# Fitting a nanobody to the C2 domain of cyclin-G-associated kinase

The target is the C2 tensin-type domain of human cyclin-G-associated kinase: SKPILVRAVVMTPVPLFSKQRSGCRPFCEVYVGDERVASTSQEYDKMRDFKIEDGKAVIPLGVTVQGDVLIVIYHARSTLGGRLQAKMASMKMFQIQFHTGFVPRNATTVKFAKYDLDACDIQEKYPDLFQVNLEVEVE

The starting binder is a nanobody of 116 residues: QLQLVESGGGLVQAGGSMRLSCAASGSIIGHIMGWHRQAPGKQRELVAAISDESTLYDDSVKGRFTISRDNTKNTVYLQMNSLKVEDTAVYYCARAKPYSTRADYWGQGTQVTVSS

This is the structural model for those sequences.
Amino acid sequence: SKPILVRAVVMTPVPLFSKQRSGCRPFCEVYVGDERVASTSQEYDKMRDFKIEDGKAVIPLGVTVQGDVLIVIYHARSTLGGRLQAKMASMKMFQIQFHTGFVPRNATTVKFAKYDLDACDIQEKYPDLFQVNLEVEVE
Amino acid sequence: QLQLVESGGGLVQAGGSMRLSCAASGSIIGHIMGWHRQAPGKQRELVAAISDESTLYDDSVKGRFTISRDNTKNTVYLQMNSLKVEDTAVYYCARAKPYSTRADYWGQGTQVTVSS
Repeated sequence: SKPILVRAVVMTPVPLFSKQRSGCRPFCEVYVGDERVASTSQEYDKMRDFKIEDGKAVIPLGVTVQGDVLIVIYHARSTLGGRLQAKMASMKMFQIQFHTGFVPRNATTVKFAKYDLDACDIQEKYPDLFQVNLEVEVE
Repeated sequence: QLQLVESGGGLVQAGGSMRLSCAASGSIIGHIMGWHRQAPGKQRELVAAISDESTLYDDSVKGRFTISRDNTKNTVYLQMNSLKVEDTAVYYCARAKPYSTRADYWGQGTQVTVSS
């Protein structure tokens, strides 16, 4: 079918996954079939921390996909530092699955309401009007 | 709660044809509907899916199977031609998540058996 450029994942409003429930530090991994084709994971301090006051959290991408697509969105946490190795921990926020064949030819966005999200604990951490938009360019 | 009821399965000789039907208890307009199958000892696999505007087929059935829908009857069909023994499976009707082939509602299934 037709390939799609995924330009960004946009979460509105900002999910409250930080300890103080003030926002999140998101990253994502993109899969086509069984293969990971993109990741925005970086060192902890290089990933943006979004606060609820920001209104939305945006993960920029630039990946072209075709077929069965899975995007898994994580919140990054800083773990214990010191001699025992500072590590970034992650916690899955939700995931999105779609097939590019069902995206309309002229779409610039693909919207997922709160209840369309997979593997999501949506009751406590997500506002009632929470939605995820994929900014896309359909070829 | 949405209910999906499959019918039309049975025994058929290789090379034959069979049509499966799936009646939905609610509107299918705006939804992606699909047929999946599960052979003994195998994982359930997508066979075909249909939206208002598009269809998708597994490579193993392209050219032999046709998915269609009748929105006025809230019914989805799978026309299966040139059947092979390896098409033997329980066939399930499903409603998929938005933009997706992954199901969130399933029927109980109908057995299709293809004999040589």

Positions count from 1 along these sequences, not by Kabat or IMGT. All structures here are predicted, and designs are ranked by a computational score, not by experiment.

## The site

The site has three parts. The first is the aromatic ring of target Phe102, which sits in a helical segment beside Gly101. Binder Ile32 from CDR1 and Ala49, Ser51, Ser54 and Leu56 from CDR2 gather around it.

The second is a surface of strands. In CDR3, binder Tyr99 forms a backbone-to-backbone hydrogen bond with target His99 and packs on target Val110 and Phe112. The third is a set of acidic residues: target Asp68 hydrogen-bonds with binder Thr101, target Asp116 supports binder Pro98, and target Asp118 forms salt bridges with binder Lys97 and Arg102.

Each trial edits the best design so far and is compared with it.

## S54A and L56V

Both of these CDR2 residues touch target Phe102, and Leu56 also reaches target His99. S54A removes a hydroxyl, while L56V substitutes a shorter side chain that branches nearer the backbone.

Ala54 still packs on the ring, and Val56 keeps both of leucine's partners while adding target Gly101. The design ranked better and became the new best. A methyl group may suit a phenyl ring better than a hydroxyl does, and valine may fit more closely against the glycine, but the two effects cannot be separated here.

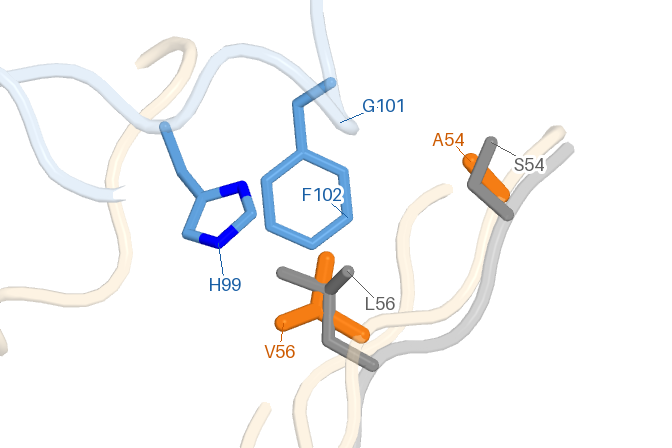
Binder S54A and L56V with target His99, Gly101 and Phe102; in all close-ups, old side chains are gray, new ones orange and target residues blue. Each close-up shows one of several predicted models, with close polar atoms joined by dashes; the discussion ignores those that don't recur across predictions.

## T101I and R102K

In CDR3, T101I gives up the hydroxyl that bonds to target Asp68 in exchange for more hydrocarbon. R102K keeps a positive charge near target Asp118 but carries it on a smaller group.

Ile101 packs on target Asp68 and His99. Lys102 does what arginine did, lying against target Gln97 and pairing with Asp118, while binder Ser100 loses a hydrogen bond to that glutamine. The pair ranked slightly better and was kept, which suggests that the lost hydrogen bonds were dispensable.

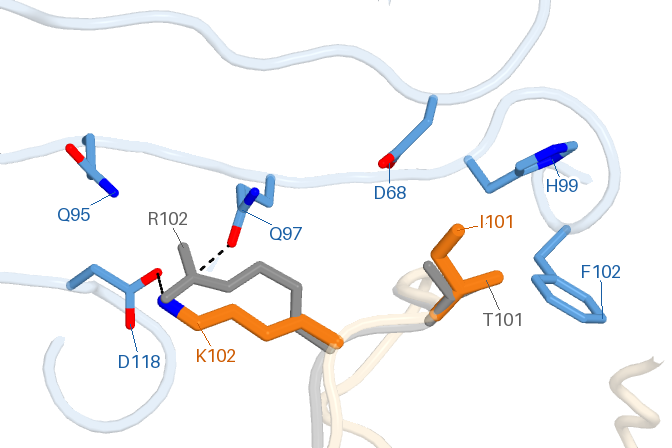
Binder T101I and R102K with target Asp68, Gln95, Gln97, His99, Phe102 and Asp118.

## E53K

Binder Glu53 lies in CDR2 and has no steady contact with the target. Lysine reverses its charge.

Lys53 finds no partner either. In CDR3, Tyr99 adds packing on target Phe98 and Phe102, Ser100 packs on target Gln97, and Lys102 loses its bridge to target Asp118. The design ranked worse. These indirect shifts do not clearly explain why, but the acidic site evidently does not reward every added positive charge.

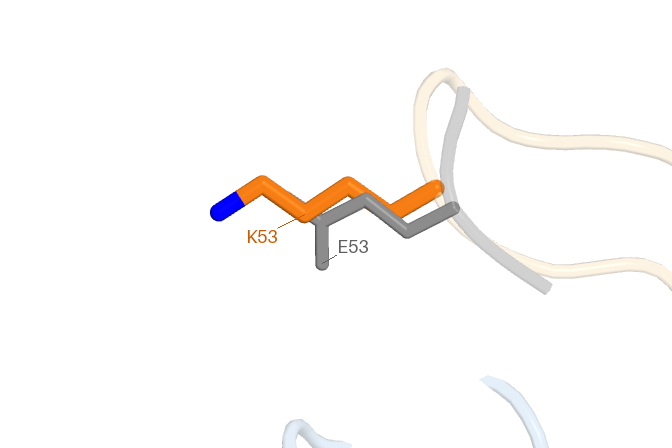
Binder E53K, with no target residue close enough to be drawn.

## D52E and V56I

Each of these CDR2 edits adds one carbon. Binder Asp52 makes no steady contact, whereas Val56 rests on target His99, Gly101 and Phe102.

Glu52 stays out of contact, and Ile56 keeps the histidine and phenylalanine but loses the glycine. Binder Tyr99 picks up target Phe98, and both salt bridges to target Asp118 disappear. The design ranked about the same, so the best was unchanged. Those bridges may be worth little, as is common when water competes for the charges.

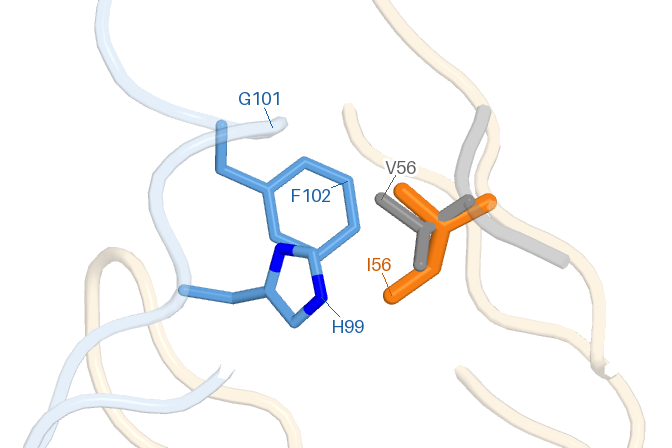
Binder V56I with target His99, Gly101 and Phe102.

## H31Y and D104A

H31Y puts a larger aromatic ring in CDR1, and D104A removes a negative charge from CDR3. Neither original residue touches the target steadily.

The replacements make no steady contact, yet the interface rearranges. Binder Lys97 leaves target Asp118, hydrogen-bonds to the backbone of target Tyr115 and Asp116, and packs on Asp116, which binder Pro98 no longer touches. The design ranked worse. One or both original residues may help to hold CDR3 in position.

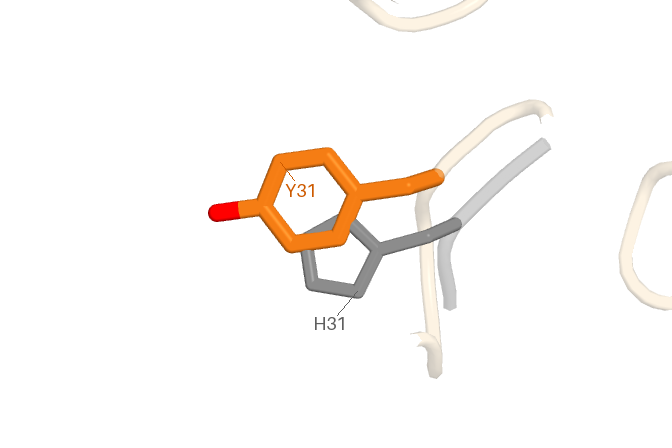
Binder H31Y, with no target residue close enough to be drawn.

## I101T

This edit restores the starting threonine at binder position 101, where isoleucine packs on target Asp68 and His99. Binder Lys102 stays, so one half of the earlier pair is tested alone.

Thr101 hydrogen-bonds to target Asp68 and Gln97 and still packs on His99. Binder Ser100 and the backbone of Lys102 also bond to that glutamine, while binder Val56 loses target Gly101. Despite the richer polar network, the design ranked worse, so isoleucine is preferred in its own right. A plausible reason is that interface hydrogen bonds largely replace bonds to water, whereas covering nonpolar surface brings a net benefit.

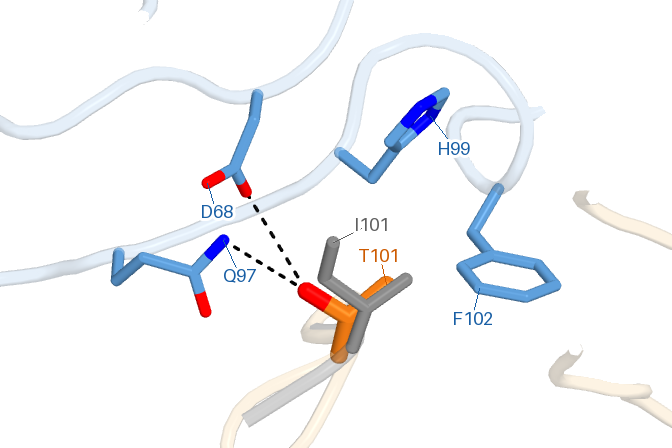
Binder I101T with target Asp68, Gln97, His99 and Phe102.

## I32Q and A49V

Binder Ile32 and Ala49 both line the pocket for target Phe102. Glutamine brings a polar amide into that lining, and valine adds two methyl groups.

Both new residues pack on the ring, joined by binder Tyr99, and binder Lys102 loses its bridge to target Asp118. The design ranked worse. The amide may be poorly suited to a nonpolar neighbor, or valine may crowd the pocket; either edit could be responsible.

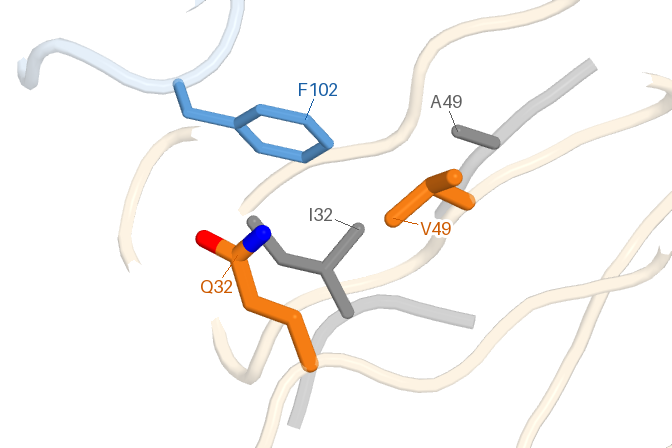
Binder I32Q and A49V with target Phe102.

## I50W and P98K

Binder Ile50 in CDR2 barely touches target Phe102 and becomes a much larger tryptophan. Pro98 in CDR3 packs on target Asp116 and becomes a flexible lysine, opposite in charge to that aspartate.

No confident pose was predicted, and the design ranked far worse. Proline restricts the backbone and may set up the neighboring Tyr99 for its hydrogen bond, while tryptophan could disturb the packing beneath CDR2. Without a reliable pose or separate edits, both ideas remain conjecture.

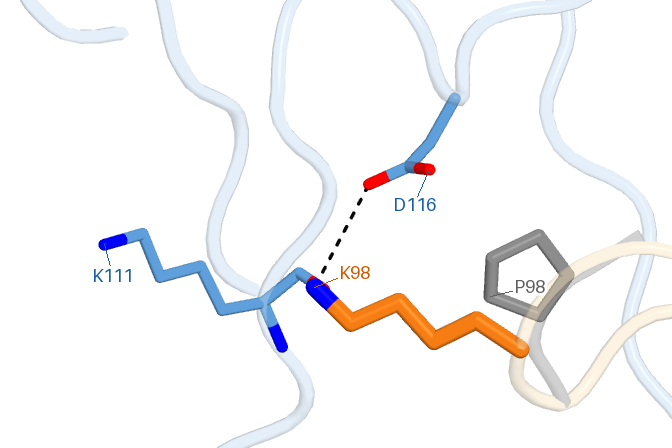
Binder P98K with target Lys111 and Asp116.

## D52E and T55S

These CDR2 edits lengthen an acidic side chain and remove a methyl group from threonine. Neither position has a steady target partner beforehand.

Glu52 remains free, and Ser55 only grazes target Phe102. Binder Lys102 switches its salt bridge from target Asp118 to Asp68. The design ranked about the same and was not kept. The lysine seems able to use either aspartate.

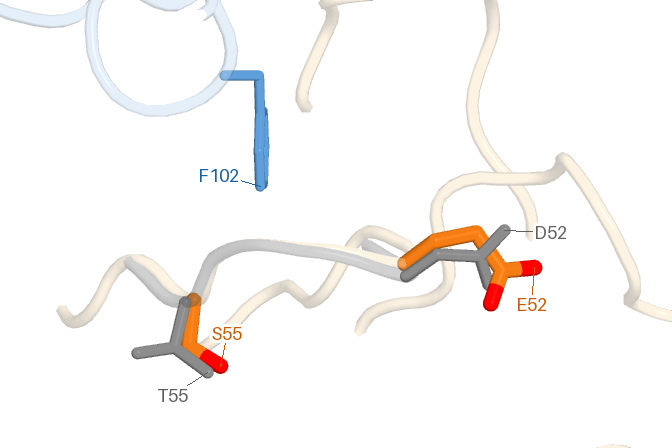
Binder T55S and D52E with target Phe102.

## A49W and S51F

Two small CDR2 residues that pack on target Phe102 become large aromatics. Rings can stack favorably on other rings, provided there is room.

The prediction gave no confident pose, and the design ranked far worse. The small residues probably leave the hollow that the target ring occupies, and the added bulk fills it. Both designs that enlarged binder position 49 ranked lower, although each carried a second edit.

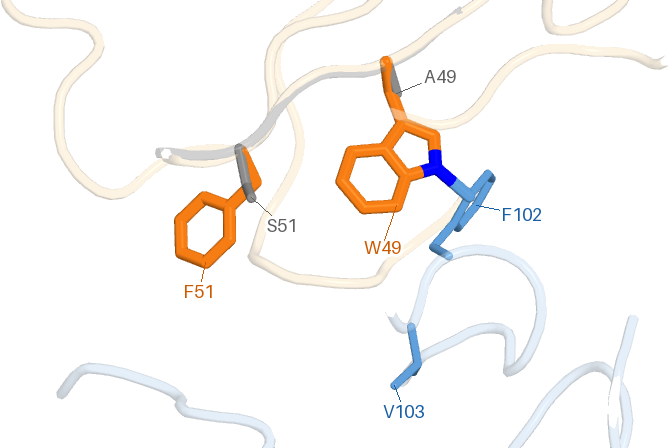
Binder A49W and S51F with target Phe102 and Val103, the old binder laid onto the new pose.

## V56I

Isoleucine now replaces binder Val56 on its own, keeping the branch near the backbone and adding a carbon.

This time Ile56 retains all of valine's partners, including target Gly101. Binder Tyr99 adds target Phe98 and Phe102, and binder Lys102 moves from target Asp118 to Asp68. The ranking was about the same, and valine stayed. Either branched hydrophobic residue appears to cover this patch adequately.

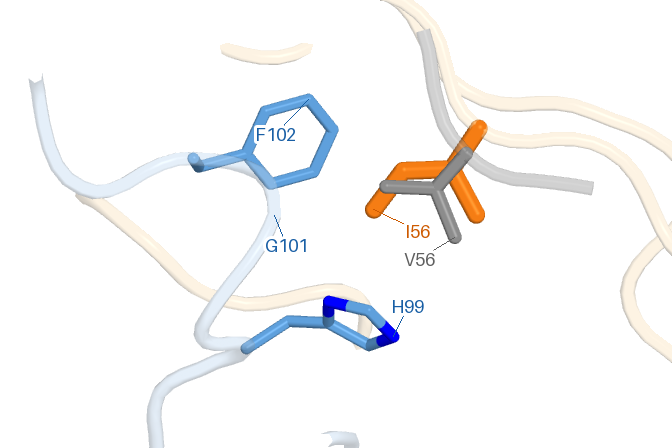
Binder V56I with target His99, Gly101 and Phe102.

## I29S and D52E

I29S makes a hydrophobic CDR1 residue small and polar, and D52E again lengthens the CDR2 acid. Both lie outside the steady interface.

Neither gains a contact. Binder Val56 loses target Gly101, and binder Lys102 loses target Asp118. The design ranked about the same, leaving the best in place. Glu52 has now appeared with three different companions without moving the rank appreciably, so it looks neutral.

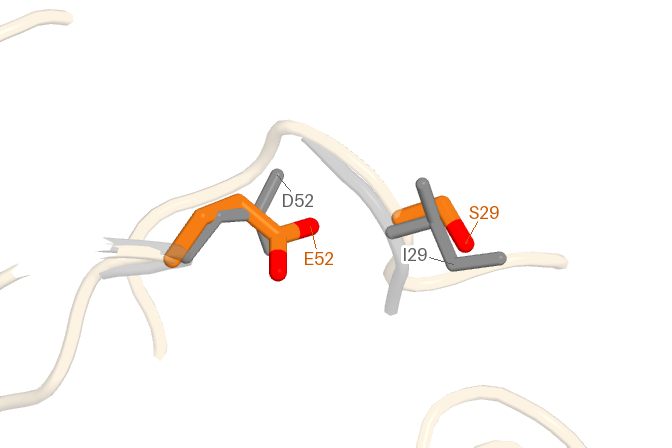
Binder I29S and D52E, with no target residue close enough to be drawn.

## A54N

Binder Ala54 presents a methyl group to target Phe102. Asparagine reaches farther and ends in a polar amide.

Asn54 packs on the same ring, and no other contact changes. The design ranked worse. The contacts alone do not explain this, though the amide may be partly shielded from water without gaining a hydrogen bond to the target.

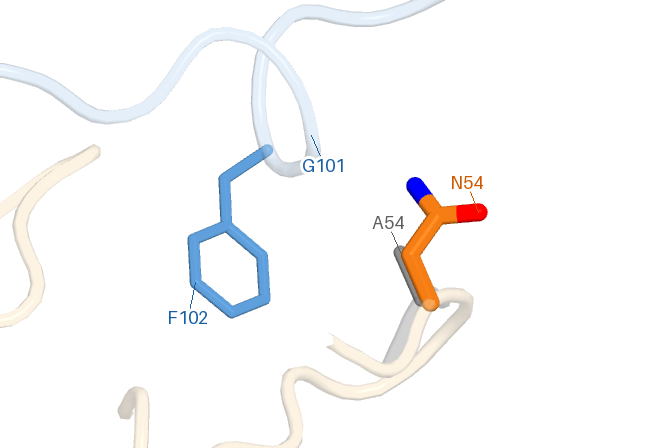
Binder A54N with target Gly101 and Phe102.

## Y99M and K102N

In CDR3, Y99M swaps the ring that lies on target Val110 and Phe112 for a slender, flexible chain. K102N removes the charge that pairs with target Asp118.

Met99 keeps the backbone bond to target His99, but its side chain moves to target Phe102 and Val103. Asn102 packs on target Gln97 with no salt bridge. Binder Pro98 loses target Asp116, and binder Lys97 bonds to the backbone of target Leu117.

The design ranked far worse. Since other variants lost the Asp118 bridge at little cost, the missing tyrosine packing is the likelier cause. Those variants kept the lysine's charge, however, so K102N may also contribute.

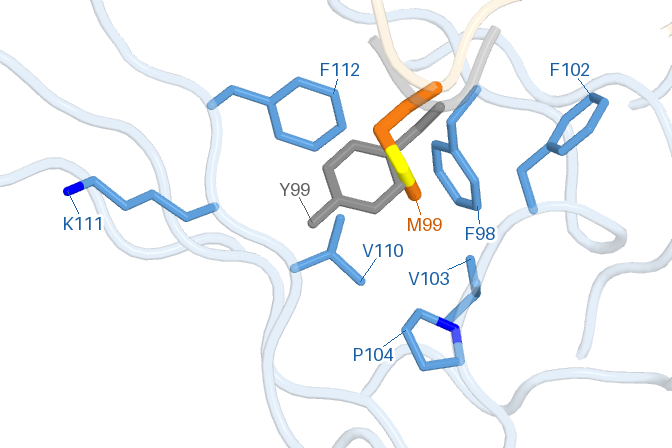
Binder Y99M with target Phe98, Phe102, Val103, Pro104, Val110, Lys111 and Phe112.

## A54L

Leucine replaces binder Ala54 beside target Phe102. It resembles asparagine in branching and reach, but its side chain is entirely hydrocarbon.

Leu54 packs on the ring. Binder Tyr99 adds target Phe98 and Phe102, binder Lys97 packs on target Asp116, and binder Lys102 loses its bridge to target Asp118. The design ranked better and became the new best.

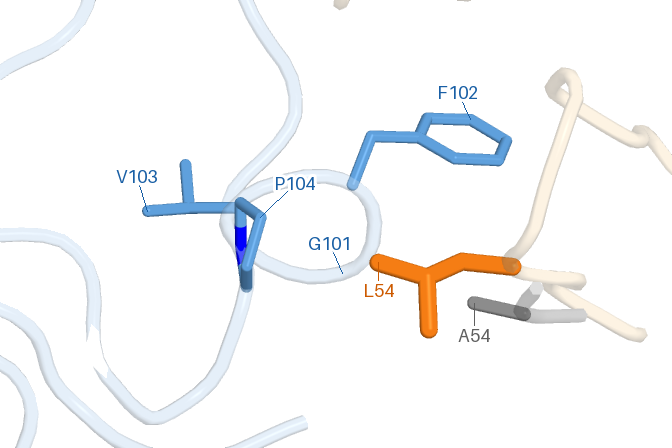
Binder A54L with target Gly101, Phe102, Val103 and Pro104.

Similar Tyr99 contacts appeared in designs that did not improve, so the leucine's own packing is the more plausible explanation. Leucine ranks above alanine and asparagine below it, suggesting that this position rewards added size when it is nonpolar.

## The final design

The best design overall carries S54L, L56V, T101I and R102K: QLQLVESGGGLVQAGGSMRLSCAASGSIIGHIMGWHRQAPGKQRELVAAISDELTVYDDSVKGRFTISRDNTKNTVYLQMNSLKVEDTAVYYCARAKPYSIKADYWGQGTQVTVSS

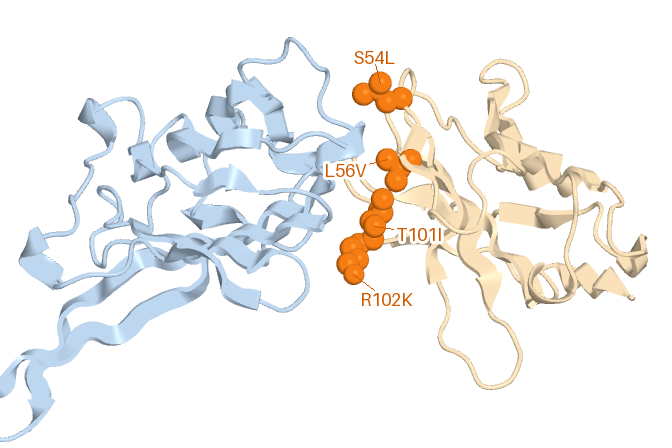
The whole final complex, with the target pale blue, the binder pale orange and the side chains that differ from the start as orange spheres.

It ranked far better than the start, and its predicted interface is moderately confident. Binder Lys102 pairs with target Asp68, and neither original salt bridge to Asp118 remains.

## What this target wants from a binder

The predictions favor a largely nonpolar pocket around target Phe102, with binder Ile32, small residues at 49 and 51, leucine at 54, and valine or isoleucine at 56. The evidence for 54 and 56 includes single edits, while that for the others comes only from pairs.

In CDR3, they favor keeping Pro98 against target Asp116 and an aromatic Tyr99 that bonds to the backbone of target His99 and packs on Phe98, Phe102, Val110 and Phe112. Binder position 101 does better with isoleucine's packing than with threonine's hydrogen bonds. Lysines at binder 97 and 102 suit the nearby aspartates, though no particular salt bridge appears essential.

The changes to avoid are large aromatics at binder positions 49 to 51, polar amides against the target's Phe102 ring, and replacement of binder Pro98 or Tyr99. Outside the interface, the edits tried at binder 29, 52 and 55 were tolerated, but the predictions disfavor reversing the charge of Glu53 or combining H31Y with D104A.